# Fitting a minibinder to pyruvate synthase subunit porC

This site on pyruvate synthase subunit porC poses a problem of mixed chemistry. A strand, a helix and neighboring loops place aromatic and aliphatic side chains beside charges of both signs. A binder must cover nonpolar surface without stranding polar groups away from water.

Target sequence: MTNEILLAGFGGQGILFMGKMLAYFGLYENKEVSWLPSYGPEMRGGTCNCSVCVSDDPIGSPLVDSPNTLIVMNTPSYDKFIGSVVPGGTVIIDSTLVDAKCDRTDINVYYVPATALANEHDMKGLANIILVGKLLKETNLTSMETVKKAMEKVIPPKKAHLIDANIKAIELGMAQ

Starting 78-residue minibinder: MMTPEELIEEFRKHKLGKEFMMFGVPSRPDSGVNLTVESLDDLEEAVEKFYENLRKNFSEEEIKRILDLVEKVFEELQ

A model of the two together, with the target as the first chain:
Amino acid sequence: MTNEILLAGFGGQGILFMGKMLAYFGLYENKEVSWLPSYGPEMRGGTCNCSVCVSDDPIGSPLVDSPNTLIVMNTPSYDKFIGSVVPGGTVIIDSTLVDAKCDRTDINVYYVPATALANEHDMKGLANIILVGKLLKETNLTSMETVKKAMEKVIPPKKAHLIDANIKAIELGMAQ
Amino acid sequence: MMTPEELIEEFRKHKLGKEFMMFGVPSRPDSGVNLTVESLDDLEEAVEKFYENLRKNFSEEEIKRILDLVEKVFEELQ
């Protein structure tokens, strides 16, 4: 099974960390992984995306041109990438931030008000991690047992106090 | 297998001033290797550190697989 994941939204914050987290989940599932922020001309002007591959097979390219899984957190990224999702793919949209409604009928689109949920649950700054939780529910990439084990590696020891908050945000996302 | 000199040339050819990459292989589930370039001024040091970490932590076969993925990044930028 190969997960070809594209994450896109605002700036360098949050999007890159989502990708790092997913890559570590793949490592702890004993799979081949790559995590690549999209750089060069595309990174000008404050938008950000990254490619994550998690595969039982050798990865052919670290760049994800035709994702089977897409998370978008702003309208420009939705407009840019929604057409690239393969038929049968999964799309997760932060509906608090993105007002677009997808008219494709060959993909599975989920509207998650992650930013509103983060505010409601006192999870400031964790809307991106709620979306990771939704991705885990819909892809079965990993389990909460692996999430808890890998989280100690993803989050530096000096920031260990953030581990529980990230786990709770993932659990909230998985419930959506 | 891509050499440090070849990797530096690819960054300069494409004028990539800030890049982060992470790779992992099934045999090393608790470690990945990162290439972190903060600017072209730091490029040679960043590449040297990346290869040092590769040689320290991975077998020659694993290093080849990782470097093949790095090469694919630049092939797709062309």

All structures and binding outcomes here are computed predictions, not measurements. Each variant carries one binder substitution and is compared with the template, the best design so far. The first template has no reliably modelled position on the target.

## 1. R65L

The predicted verdict on R65L is an impaired binder. The substitution removes a positive charge from the binder's third helix. Neither version docks reliably, so no particular contact explains the decline, and R65 stays.

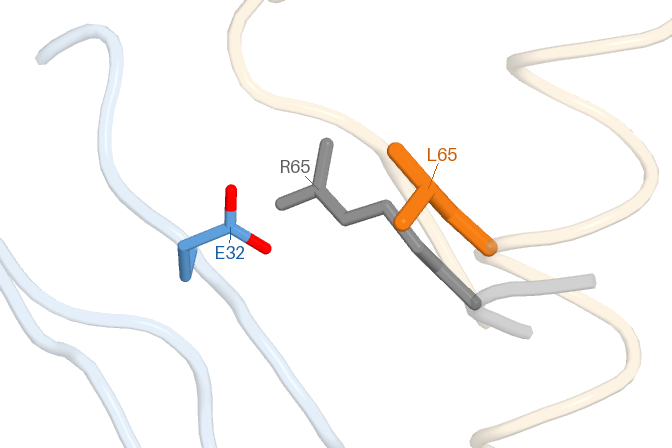
R65L beside target E32, with the old side chain gray, the new one orange and target residues blue. Only one of the repeated predictions is pictured each time, with dashes for its possible hydrogen bonds; the description keeps to bonds found in a majority of the models.

## 2. P26H

The P26H variant loses predicted affinity. Proline restricts the backbone of this binder loop, and histidine may loosen it, though with both placements uncertain this is conjecture. P26 is retained.

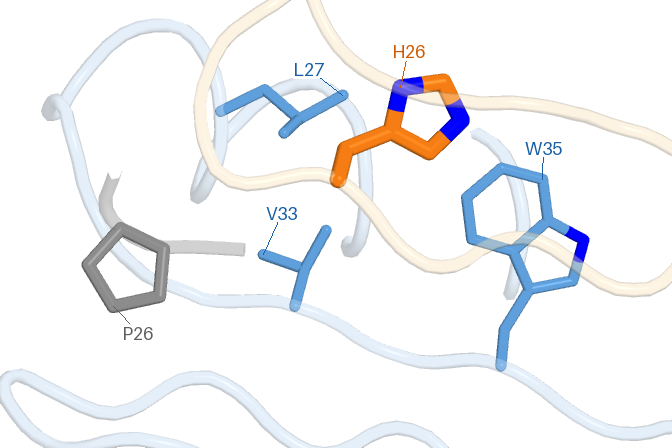
P26H near target L27, V33 and W35, with the old binder laid onto the new pose.

## 3. M22N

Here M22N lowers predicted binding. A shorter, polar side chain replaces methionine in the binder's first strand. Asparagine generally suits strands less well, but there is no dependable interface to interpret. The template keeps M22.

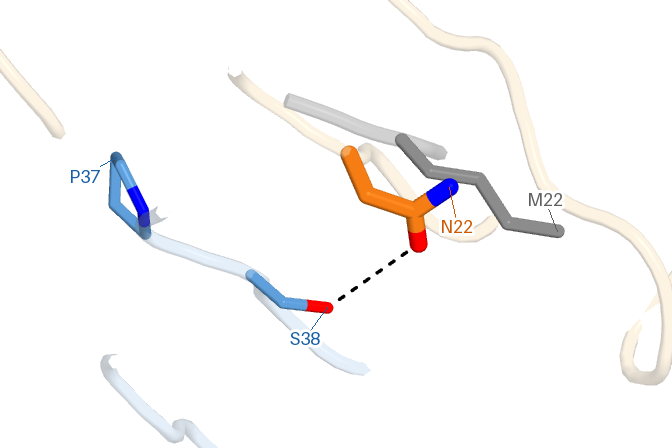
M22N near target P37 and S38, with the old binder laid onto the new pose.

## 4. N34E

With N34E, modelled association is favored over the template. The binder now adopts a well-defined pose, in which E34 on its second strand forms a salt bridge with target K20 and a hydrogen bond to target Y24. The longer, charged side chain plausibly anchors it to the target helix. This variant becomes the template.

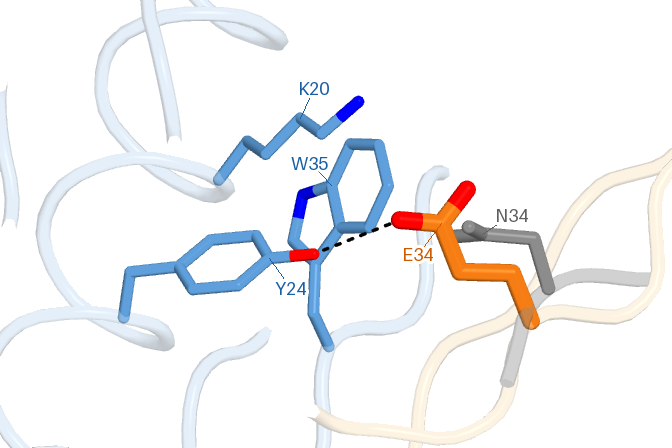
N34E with target K20, Y24 and W35.

## 5. G24M

The binder with G24M is expected to bind far less avidly than the template. G24, in the first strand, makes a backbone hydrogen bond with target V33, whereas the variant has no reliable pose. A bulky side chain probably obstructs the close approach of the two backbones. Glycine stays.

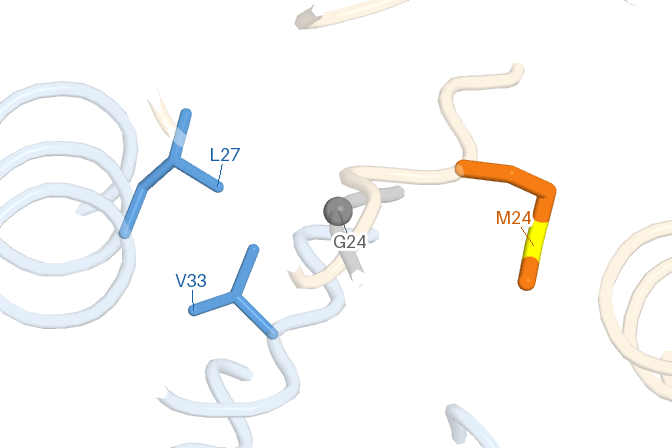
G24M near target L27 and V33, with the variant laid onto the earlier design's pose.

## 6. L69V

For L69V, the computed verdict is an impaired binder. L69 extends from the third helix to rest against target I59 and P62; with valine, docking becomes uncertain. Valine may be too short to reach this patch, and it is also a poorer helix former. L69 remains.

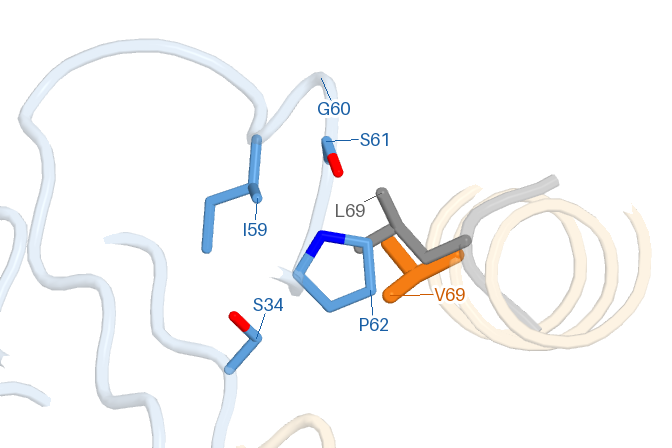
L69V with target I59, G60, S61 and P62.

## 7. F20E

The F20E variant gains substantially in predicted affinity. In the first strand, F20 lies against target L16, W35 and P37. Glutamate keeps the W35 contact and adds a salt bridge to target K20. Elsewhere, binder L69 meets target E32, and binder E76 hydrogen-bonds to target S61.

A second carboxylate near the lysine appears to be worth more than the ring's packing, although the other new contacts may contribute. The template takes on E20.

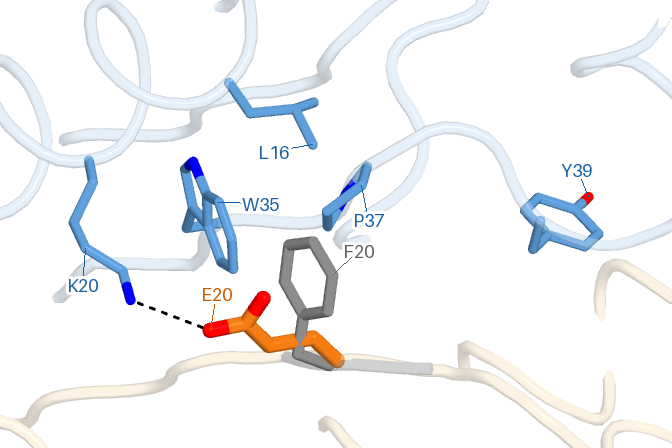
F20E with target L16, K20, W35 and P37.

## 8. L69K

Here L69K sharply lowers predicted binding. Leucine contacts target E32, I59 and P62, while lysine leaves the binder without a settled position. The nearby glutamate might seem a good partner for a cation, but this result and L69V together suggest that the patch needs both nonpolar character and reach. Leucine is kept.

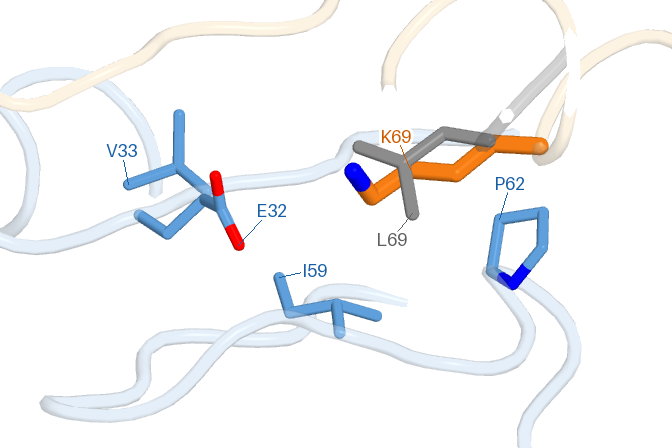
L69K with target E32, I59 and P62.

## 9. F23V

With F23V, computed association is strongly disfavored relative to the template. The first-strand ring of F23 lies on target S34 and P62, and the defined pose disappears without it. Valine is hydrophobic and suits strands, so the likely shortfall is size or shape. F23 stays.

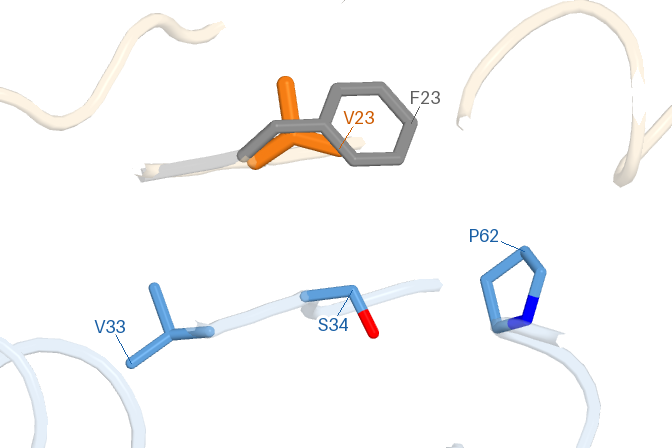
F23V with target V33, S34 and P62.

## 10. S31F

The S31F binder is expected to bind much more avidly than the template. In this binder loop, serine grazes target L27 and K153, and phenylalanine only brushes L27. Binder M22 also loses contact with target A23, as does binder L69 with target E32. These contacts do not account for so large a gain. F31 is carried forward.

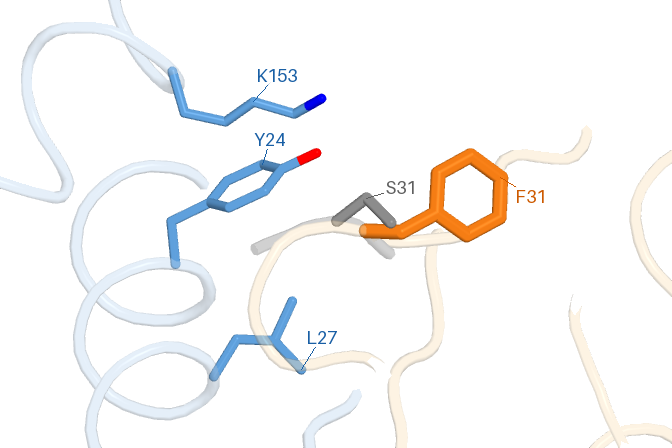
S31F with target Y24, L27 and K153.

## 11. E19Q

The predicted verdict on E19Q is an improved binder. Both first-strand residues lie against target Y39, but glutamine adds a hydrogen bond to the backbone of target P37. Its amide can donate to a carbonyl, which a charged carboxylate cannot, and this probably explains the benefit. Binder E20 also gains contact with target P37, and binder R65 with target P58. Q19 enters the template.

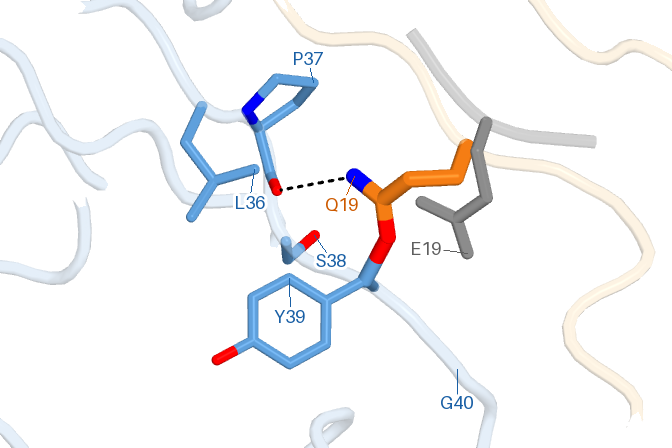
E19Q with target P37, S38 and Y39.

## 12. N53E

The N53E variant roughly keeps its predicted affinity. Neither residue at this second-helix position touches the target consistently. Elsewhere, binder K18 and L69 gain contacts with target Y39 and S61, while binder Q19 and F23 lose theirs with target Y39 and P62. The template is unchanged.

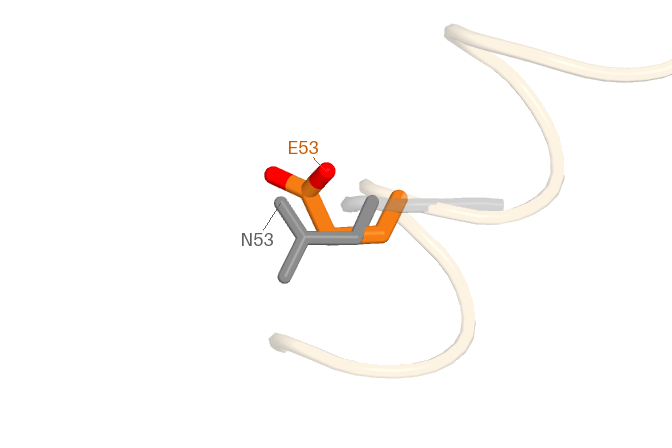
N53E, with no target residue close enough to draw.

## 13. E34R

Here E34R greatly lowers predicted binding. The second-strand salt bridge to target K20 gives way to two positive charges close together. Since glutamate outperforms both neutral asparagine and cationic arginine, charge complementarity is the simplest interpretation. E34 is retained.

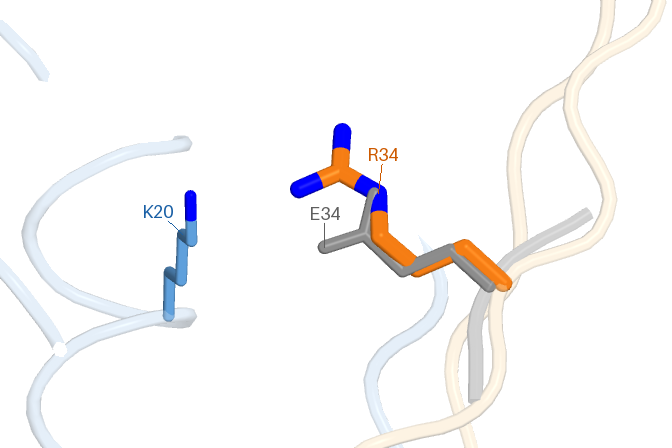
E34R beside target K20.

## 14. G32A

With G32A, modelled association is on par with the template. The loop glycine skims target Y24 and L27, and alanine settles its methyl group against Y24, while binder R65 loses contact with target P58. There seems to be room for a small side chain but no net reward, so G32 stays.

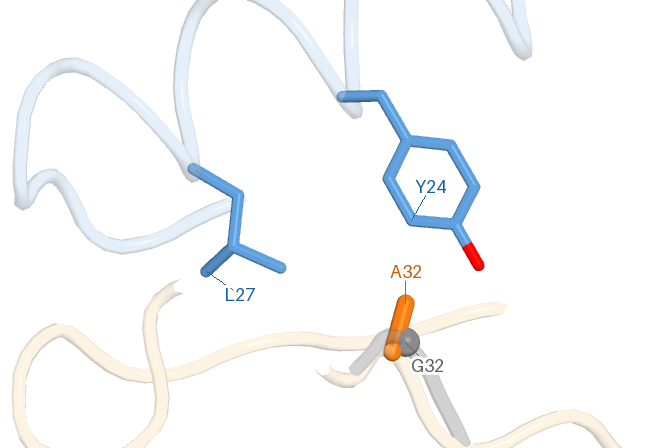
G32A with target Y24 and L27.

## 15. F23D

The binder with F23D is predicted to bind far less avidly than the template. The ring's contacts with target S34 and P62 vanish along with any reliable pose. Like valine, aspartate probably cannot fill the space, and shielding its charge from water would add a further cost. Phenylalanine remains.

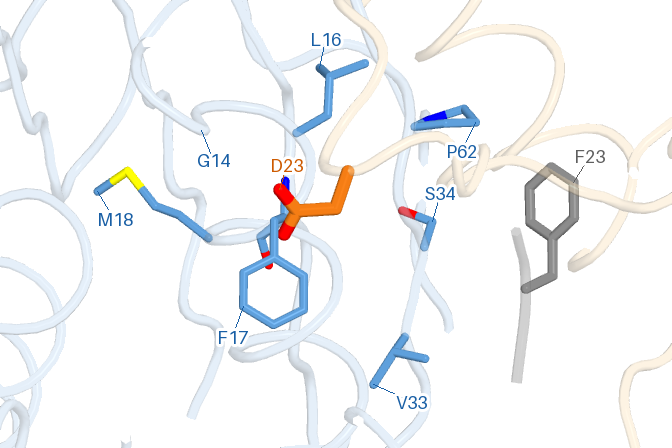
F23D near target V33, S34 and P62, with the variant laid onto the earlier design's pose.

## 16. E62D

For E62D, the computed verdict is an equivalent binder. This third-helix side chain shortens but keeps its charge, and neither form holds a lasting target contact. Binder R65 slips off target P58 without evident cost. The template keeps E62.

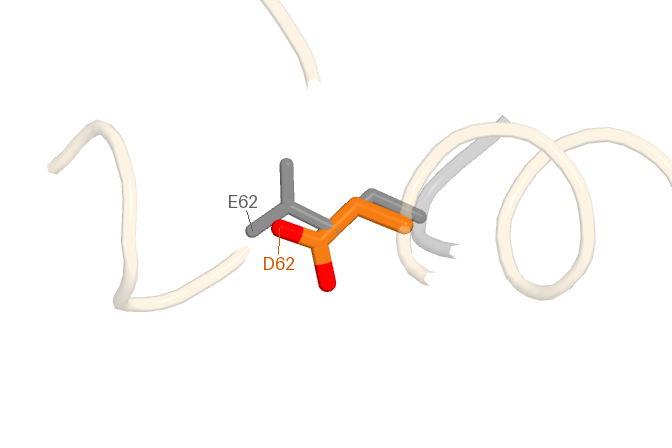
E62D, with no target residue within drawing range.

## 17. E76S

The E76S variant holds about the same predicted affinity. From the third helix, both residues hydrogen-bond to target S61 and touch target L63, but serine removes a negative charge near target D65. Binder L69 regains target E32, and binder K72 hydrogen-bonds to the backbone of target I59. These apparent benefits yield no net gain, and E76 stays.

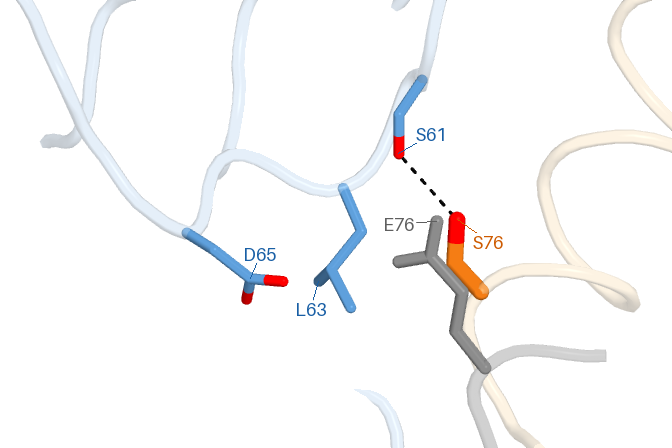
E76S with target S61, L63 and D65.

## 18. Q19S

Here Q19S lowers predicted binding. Serine still touches target Y39 but loses the hydrogen bond to the target P37 backbone. Binder E20 trades its P37 contact for a renewed salt bridge with target K20. Serine is probably too short to donate this hydrogen bond, just as glutamate lacks the donor, so Q19 is kept.

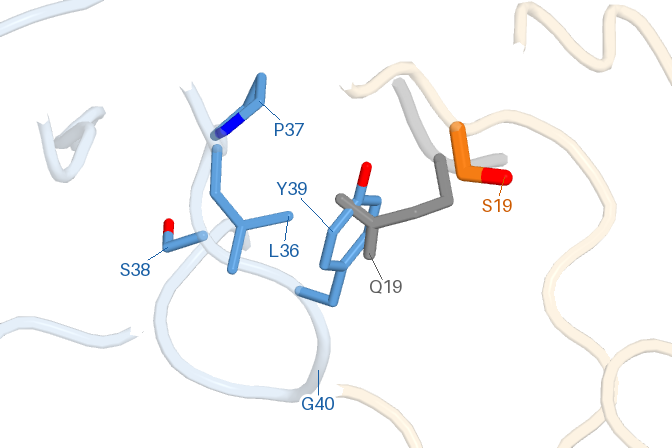
Q19S with target P37, S38 and Y39.

## The resulting design

The best design combines N34E, F20E, S31F and E19Q. It has a well-defined modelled interface and is predicted to bind far better than the start.

Final sequence: MMTPEELIEEFRKHKLGKQEMMFGVPSRPDFGVELTVESLDDLEEAVEKFYENLRKNFSEEEIKRILDLVEKVFEELQ

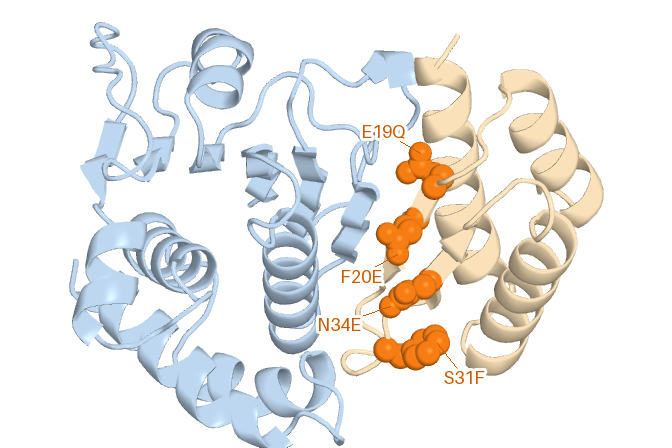
The whole final complex, with the target pale blue, the binder pale orange and side chains that differ from the start as orange spheres.

## What this target wants from a binder

The predictions favor a binder strand paired with the target's strand, through backbone hydrogen bonds from binder M22 to target W35 and binder G24 to target V33. Along that strand, they favor glycine at 24, a large ring at 23 against target S34 and P62, and a long neutral donor at 19 for the target P37 backbone.

Near target K20, the models prefer glutamate at binder positions 34 and 20. The E34 salt bridge persists in the final model, whereas the E20 bridge comes and goes, and E20 finishes against target W35 and P37.

The binder's third helix supplies a second contact surface: L69 on target I59 and P62, V73 on target L36 and P62, and R65 in a salt bridge with target E32. Leucine is the preferred residue tried at 69, while V73 is untested. Phenylalanine is strongly favored over serine at binder 31, for reasons the contacts leave open.

The predictions argue against a positive charge facing target K20, bulk at binder 24, and smaller or charged replacements at binder 23 and 69. They are largely indifferent to the substitutions tried at binder 32, 53, 62 and 76.